Engineer: The target is a GTP-binding protein from Rhodocyclales, or possibly one domain of it. The site is mostly helical, with a few loop residues from near both ends of the chain.

The target sequence is: MFPEYRDLISELKTTDRYFQTLFDKHNTLDQRIKNMESRLEPGTPDEIEVLKKKKLSIKDELYALLQKISLSRAKL

The starting binder, a nanobody, is: QLQLVESGGGLVQAGGSLRLSCTASGSTGGMGWFRQGPGKEREFVAYISKNGGSTYYADSVKGRFTISRDNAKNTLYLQMNSLKSEDTAVYYCAANLPKSPQKDVWGKGTRVTVSS

Here is the predicted structure of the unmutated complex.
Amino acid sequence: MFPEYRDLISELKTTDRYFQTLFDKHNTLDQRIKNMESRLEPGTPDEIEVLKKKKLSIKDELYALLQKISLSRAKL
Amino acid sequence: QLQLVESGGGLVQAGGSLRLSCTASGSTGGMGWFRQGPGKEREFVAYISKNGGSTYYADSVKGRFTISRDNAKNTLYLQMNSLKSEDTAVYYCAANLPKSPQKDVWGKGTRVTVSS
Repeated sequence: MFPEYRDLISELKTTDRYFQTLFDKHNTLDQRIKNMESRLEPGTPDEIEVLKKKKLSIKDELYALLQKISLSRAKL
Repeated sequence: QLQLVESGGGLVQAGGSLRLSCTASGSTGGMGWFRQGPGKEREFVAYISKNGGSTYYADSVKGRFTISRDNAKNTLYLQMNSLKSEDTAVYYCAANLPKSPQKDVWGKGTRVTVSS
């Protein structure tokens, strides 16, 4: 996820509470979707699609946050 | 090459309002406003994602300033209400490039002066 921001992600996972919360939620949804697709957890196709949309929304938010932080740190 | 041009700055009395605009010469990624007050470092004001789905504000402006964008016009806006003397600064528009997310473009700034 976002290889161009690898170093910033590593930093923010330990230093930014809001980023940590979003990152953890993304990973929890990712794992739950995998469990439902492999039938380790019950889930209908519609339920899986709802979770995939939530996961994508969180990914978009993480990207926006990374972009905003990158701009905030830029030197003029 | 992408260019950003700010406008709408000026002199305003405390408690007043101003609307800043920033027109981009082409498509951008996310966009934001930053400001630099006299003798201070540049600080973040507000940011909006490309699709407008995410907005962020500095605590000092939350509730008073609103960021928005019109992608059809390549224009970013900052509505500033309930202005205070501490809002006096040069306001800069900045944008992430759509295909180079760690490269930024910055405008030359527009001056806002809030008199008491």

Where do they meet?

Analyst: All structures and outcomes here are computed predictions, unverified by measurement. Numbering is sequential along each chain, with no antibody scheme. The binder's Ser54 and Tyr56 hydrogen-bond to target Glu61, and its Tyr47 lies against Gln67, Lys68 and Leu71. Binder Phe34, Ala94, Asn96 and Asp104 also touch Leu71, while binder Pro101 and Gln102 meet target Tyr5.

Engineer: Following Ser54→Glu and Tyr56→Met, how does the binder compare with the start?

Analyst: It is predicted to bind far worse, so the start remains the reference, meaning the best design so far. Both original residues bond to target Glu61, and the tyrosine also covers Ala64, Leu65 and Lys68. The mutant has no reliable placement. Repulsion between glutamates and loss of the ring are both plausible causes.

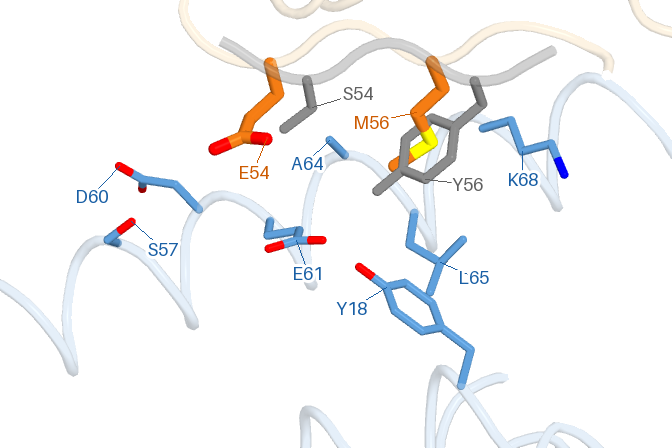
Ser54→Glu and Tyr56→Met near target Glu61, Ala64 and Lys68, with old side chains gray, new ones orange and target residues blue. Only one of the repeated predictions is pictured each time, with dashes for its possible hydrogen bonds; a bond that most other predictions lack is treated as absent in the text.

Engineer: What would you expect if Tyr47→Trp were applied to the binder?

Analyst: Expect much weaker binding. Tyr47 hydrogen-bonds to target Gln67 and rests against Lys68 and Leu71. The tryptophan's contacts are uncertain, but its larger double ring may not fit this central spot.

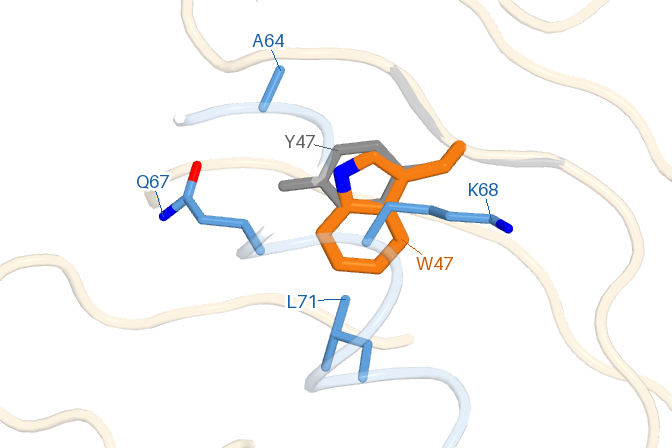
Tyr47→Trp, laid onto the reference pose, with target Gln67, Lys68 and Leu71.

Engineer: Would you expect Gly30→Tyr with Tyr47→Ser to loosen the binder's hold?

Analyst: Yes, the predicted hold loosens greatly, and no clear binding arrangement emerges. Serine is probably too short to span target Gln67, Lys68 and Leu71 as Tyr47 does. Binder Gly30 only grazes Gln67, and a ring there could crowd it. Either mutation could be responsible.

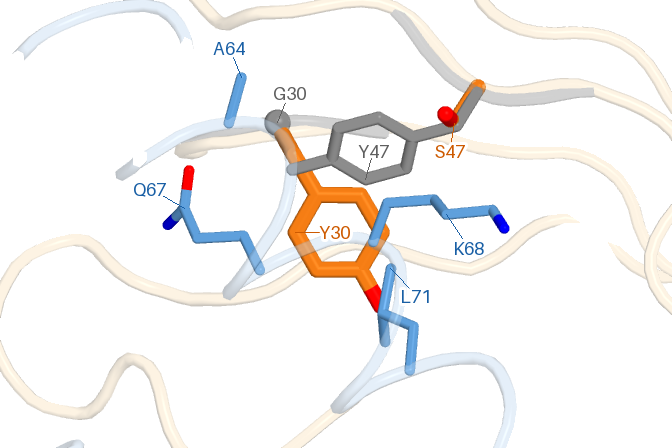
Gly30→Tyr and Tyr47→Ser, laid onto the reference pose, with target Gln67, Lys68 and Leu71.

Engineer: Would Ser54→Val with Tyr56→Asp disrupt binding?

Analyst: Yes, predicted binding is weaker, and the mutant's placement is uncertain. Valine lacks the hydroxyl that bonds to target Glu61. Aspartate brings a negative charge near that glutamate and removes the ring covering Ala64, Leu65 and Lys68, so both may contribute.

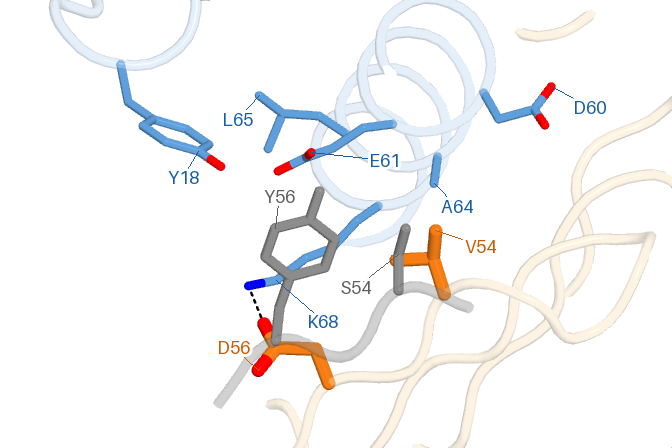
Ser54→Val and Tyr56→Asp near target Glu61, Ala64, Leu65 and Lys68.

Engineer: Following Ser54→Tyr and Tyr56→Phe, how does the binder compare with the reference?

Analyst: It is predicted to bind better and becomes the reference. Both hydrogen bonds to target Glu61 go, but Tyr54 bonds to the side chain and backbone of target Ser57 and lies against Asp60, Glu61 and Ala64. Phe56 keeps the ring's contacts with Ala64, Leu65 and Lys68. Elsewhere, binder Pro101 loses its packing against target Glu4 and Tyr5. This pair alone cannot show which mutation helps.

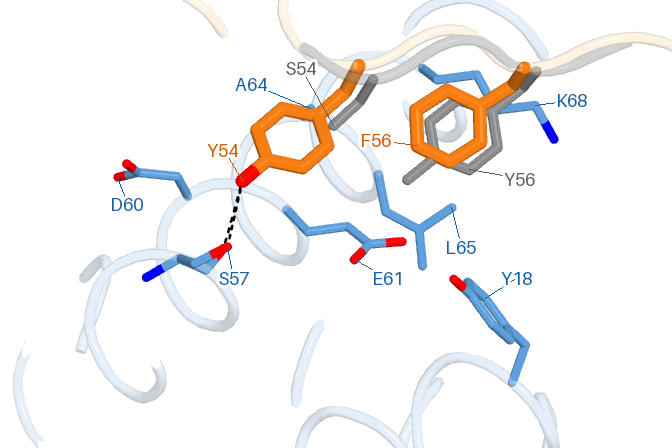
Ser54→Tyr and Tyr56→Phe near target Ser57, Asp60, Glu61, Ala64 and Lys68.

Engineer: What would you expect from Phe56→Leu in that new reference?

Analyst: Expect far weaker binding. Phe56 covers target Ala64, Leu65 and Lys68, whereas the leucine mutant cannot be placed with confidence. Hydrophobicity alone seems insufficient: a broad, flat ring probably suits this helix surface better than a branched chain.

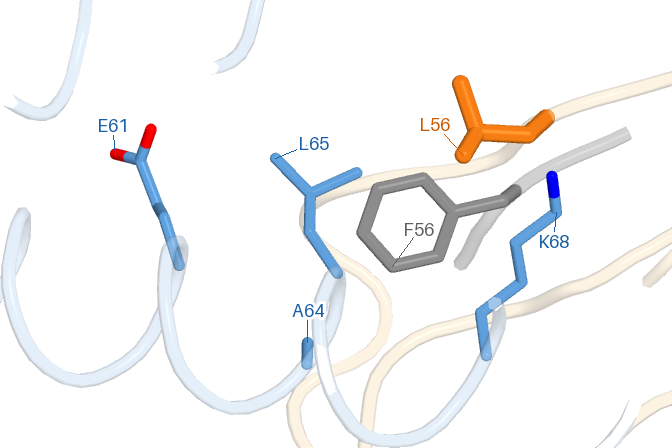
Phe56→Leu beside target Glu61, Ala64, Leu65 and Lys68.

Engineer: Would you expect Tyr54→Ser to loosen the hold?

Analyst: No, the modelled hold tightens, and this becomes the reference. Serine gives up the tyrosine's contacts with target Ser57, Asp60 and Ala64 but regains the hydrogen bond to Glu61, which may be worth more than the extra surface. The binder now differs from the start only by Tyr56→Phe, isolating that mutation as favorable. The ring at 56 apparently does better without its hydroxyl.

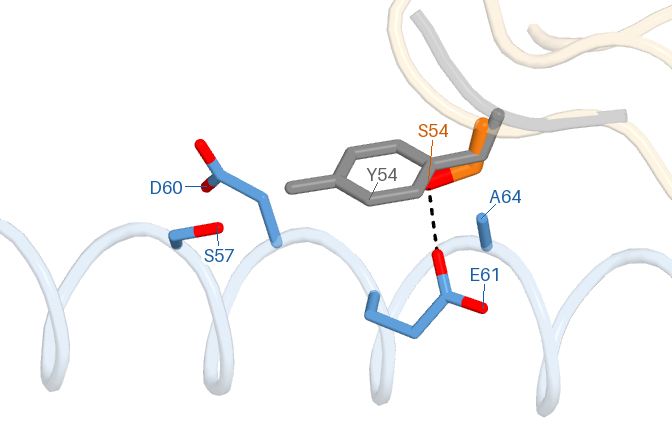
Tyr54→Ser beside target Ser57, Asp60, Glu61 and Ala64.

Engineer: Would Tyr47→Leu disrupt binding?

Analyst: Yes, severe disruption is predicted. In this reference, Tyr47 lies against target Gln67, Lys68 and Leu71 without a hydrogen bond, yet replacing it with leucine still leaves no dependable pose. That suggests the ring's shape and reach matter in themselves.

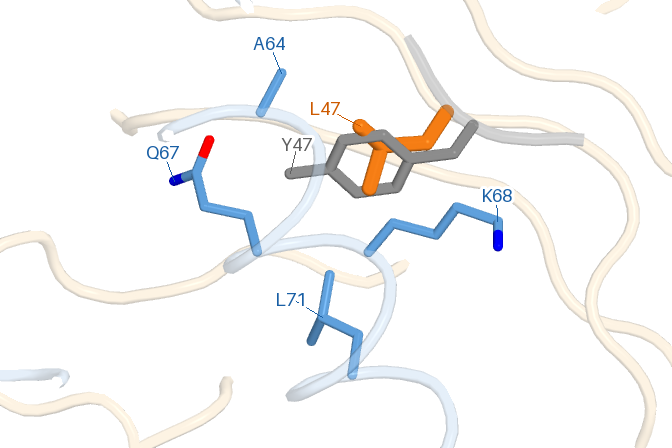
Tyr47→Leu beside target Ala64, Gln67, Lys68 and Leu71.

Engineer: Following Ala94→Asp, how does the binder compare?

Analyst: It is predicted to bind far worse than the reference. Ala94's methyl group touches target Leu71. The aspartate's contacts are unresolved, but pressing a larger, charged group against leucine would probably strip away its water without supplying a polar partner.

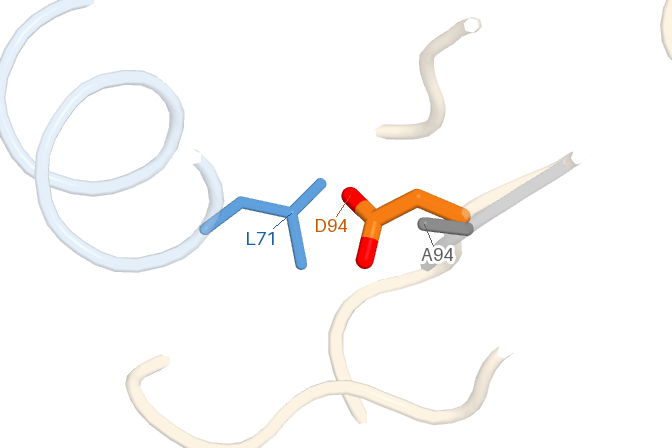
Ala94→Asp, laid onto the reference pose, with target Leu71.

Engineer: What would you expect from Ser54→His with Phe56→Arg?

Analyst: Expect much weaker binding, with no trustworthy pose. Ser54 bonds to target Glu61, and Phe56 here touches Glu61, Ala64, Leu65 and Lys68. Arginine could in principle pair with the glutamate, but it removes the ring and puts positive charge near the lysine. Histidine may add its own cost.

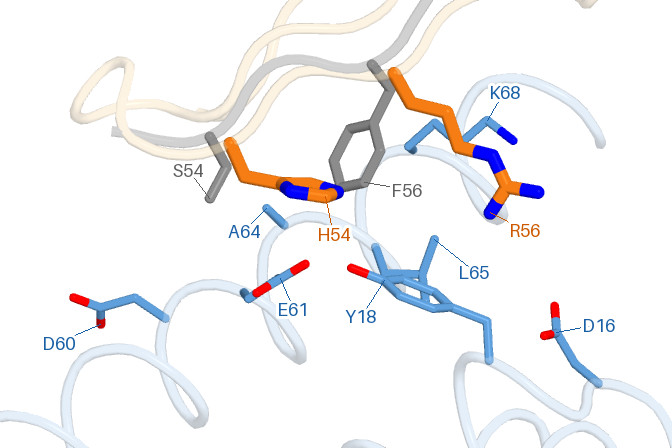
Ser54→His and Phe56→Arg near target Asp60, Glu61, Leu65 and Lys68.

Engineer: Would you expect Ser54→Gly to loosen the hold?

Analyst: Yes, the computed hold loosens sharply. Glycine loses the hydrogen bond to target Glu61 and makes no lasting contact of its own. Binder Phe56 also loses touch with Glu61, although binder Tyr47 gains a bond to Gln67. The serine hydroxyl seems to anchor this end of the interface, and glycine may also make the loop more flexible.

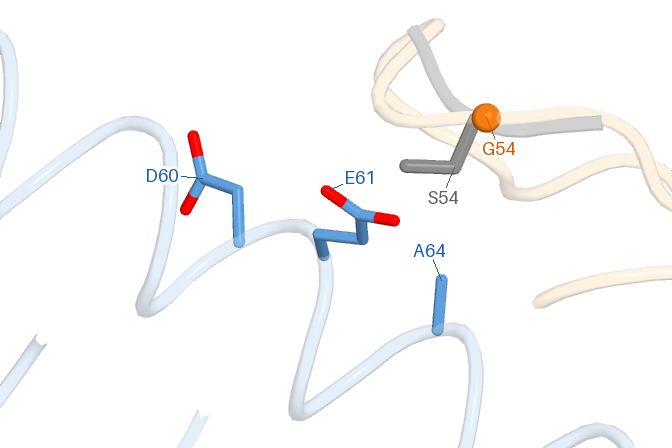
Ser54→Gly beside target Asp60, Glu61 and Ala64.

Engineer: Would Gly30→Ser disrupt binding?

Analyst: Yes, predicted binding is badly disrupted, and the mutant's position is unclear. Gly30 only brushes target Gln67, so the contacts don't explain a loss this large. There may be no room for a side chain, or the loop may need a backbone shape that favors glycine.

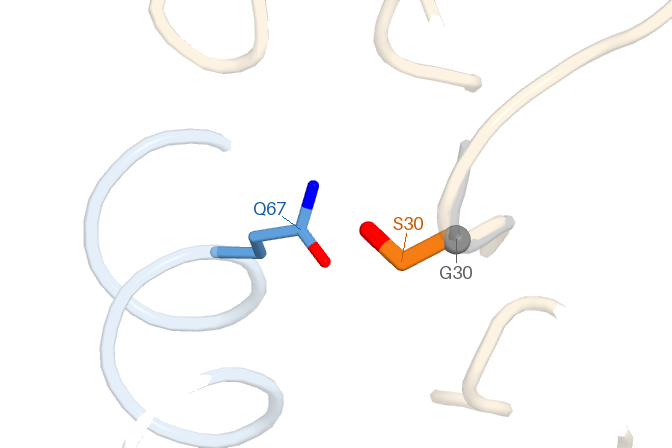
Gly30→Ser, laid onto the reference pose, with target Gln67.

Engineer: Following Pro101→Leu, how does the binder compare?

Analyst: It is predicted to bind comparably, and the reference keeps proline. Pro101 bonds through its backbone to target Tyr5 and touches Gln67. Leucine instead rests against Tyr5, while binder Gln102 loses its packing there. It looks like an even trade.

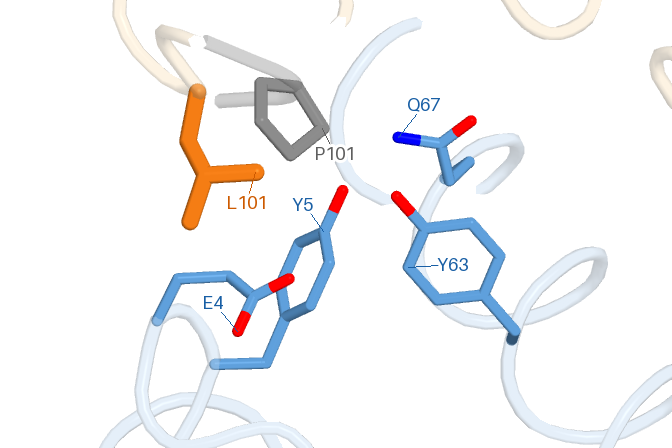
Pro101→Leu near target Glu4, Tyr5, Tyr63 and Gln67.

Engineer: What would you expect from Asn96→Glu with Gln102→Asn?

Analyst: Expect far weaker binding. Asn96 hydrogen-bonds to the backbone of target Gln67, and Gln102 lies against target Glu4 and Tyr5. The new contacts cannot be assigned reliably. Glutamate cannot donate a hydrogen bond as asparagine does, and the shorter residue at 102 may not reach its partners, but the effects are not separated.

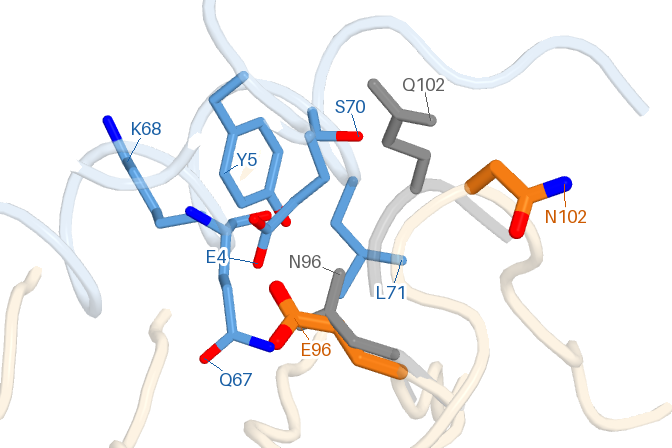
Asn96→Glu and Gln102→Asn, laid onto the reference pose, with target Glu4, Tyr5, Gln67 and Leu71.

Engineer: Would you expect Gly29→Asn to loosen the hold?

Analyst: No, it is predicted to tighten it, and this mutant becomes the reference. Gly29 has no stable contact, whereas asparagine touches and hydrogen-bonds to target Gln67. The binder's Gly30 backbone and Tyr47 also gain bonds to Gln67, and Tyr47 now reaches Ala64. An amide can both donate and accept hydrogen bonds, so asparagine plausibly helps organize a network around that glutamine.

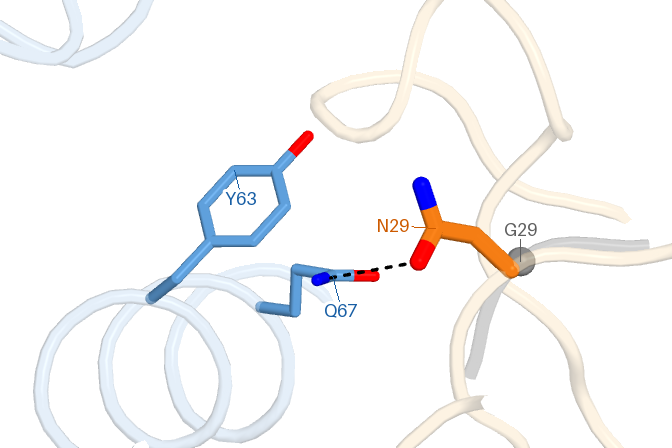
Gly29→Asn beside target Tyr63 and Gln67.

Engineer: Would Ser54→His with Asp104→Tyr disrupt binding?

Analyst: Yes, modelled binding is much weaker. Histidine exchanges serine's bond to target Glu61 for one to the Ser57 backbone, and touches Asp60 and Glu61. Tyr104 keeps the contact with target Leu71 and adds Ala74. However, binder Tyr47 loses Ala64, and binder Asn96 loses its bond to the Gln67 backbone. One or both larger residues may shift the binder, gaining contacts at the edges at the center's expense.

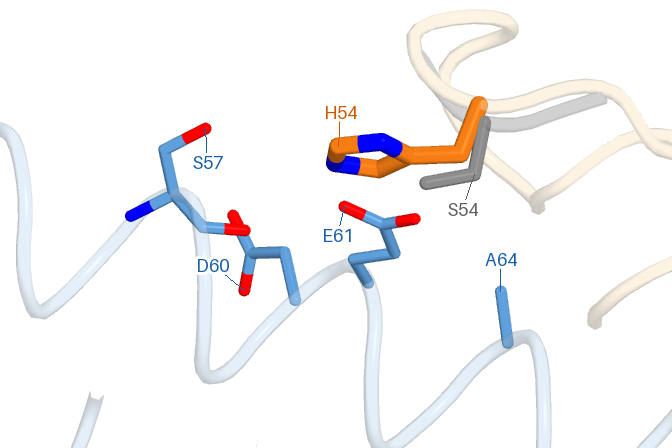
Ser54→His beside target Ser57, Asp60, Glu61 and Ala64.

Engineer: Following Asn96→Tyr and Gln102→Tyr, how does the binder compare?

Analyst: It is predicted to bind far worse than the reference, with no convincing placement. Asn96 bonds to the target's Gln67 backbone and touches Leu71. Gln102 lies against target Glu4 and Tyr5, and its backbone bonds to Tyr5 and Ser70. A bulky ring at either position could upset these close polar contacts.

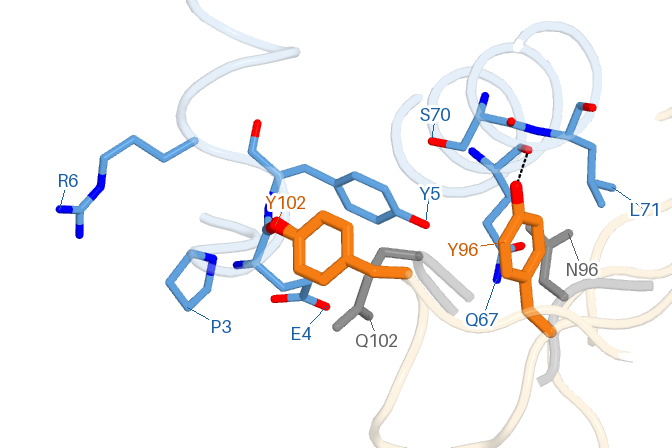
Asn96→Tyr and Gln102→Tyr near target Glu4, Tyr5, Gln67, Ser70 and Leu71.

Engineer: Which design ranks best overall?

Analyst: The one carrying Gly29→Asn and Tyr56→Phe. Its predicted binding is far better than the start's, and its interface is modelled with confidence.

Its sequence is: QLQLVESGGGLVQAGGSLRLSCTASGSTNGMGWFRQGPGKEREFVAYISKNGGSTFYADSVKGRFTISRDNAKNTLYLQMNSLKSEDTAVYYCAANLPKSPQKDVWGKGTRVTVSS

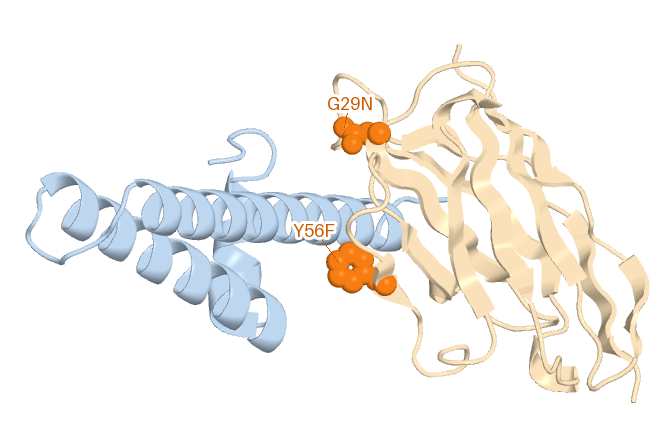
The whole final complex, with the target pale blue, the binder pale orange, and the side chains of binder Asn29 and Phe56 as orange spheres.

Engineer: What does this target want from a binder?

Analyst: The predictions favor two aromatic rings along the helix: phenylalanine at binder position 56, over target Glu61, Ala64, Leu65 and Lys68, and tyrosine at 47, over Ala64, Gln67, Lys68 and Leu71. Beside them, they favor compact hydrogen-bonding residues: Ser54 for target Glu61, and Asn29 and Asn96 for target Gln67. Binder position 30 does best as glycine, and 94 as a small, nonpolar alanine against Leu71.

The binder's Gln102 meets target Glu4, Tyr5 and Ser70, and neighboring position 101 accepts proline or leucine. Binder Phe34, Arg42, Phe44 and Trp106 contact the target from Lys68 to Leu76, though no mutant tests them.

The predictions argue against leucine in place of either ring, tryptophan at 47, glycine at 54, serine at 30 and aspartate at 94. Charged residues at 54, 56 or 96 and tyrosines at 96, 102 or 104 also fare poorly, but only paired mutations test those, so their individual costs remain uncertain.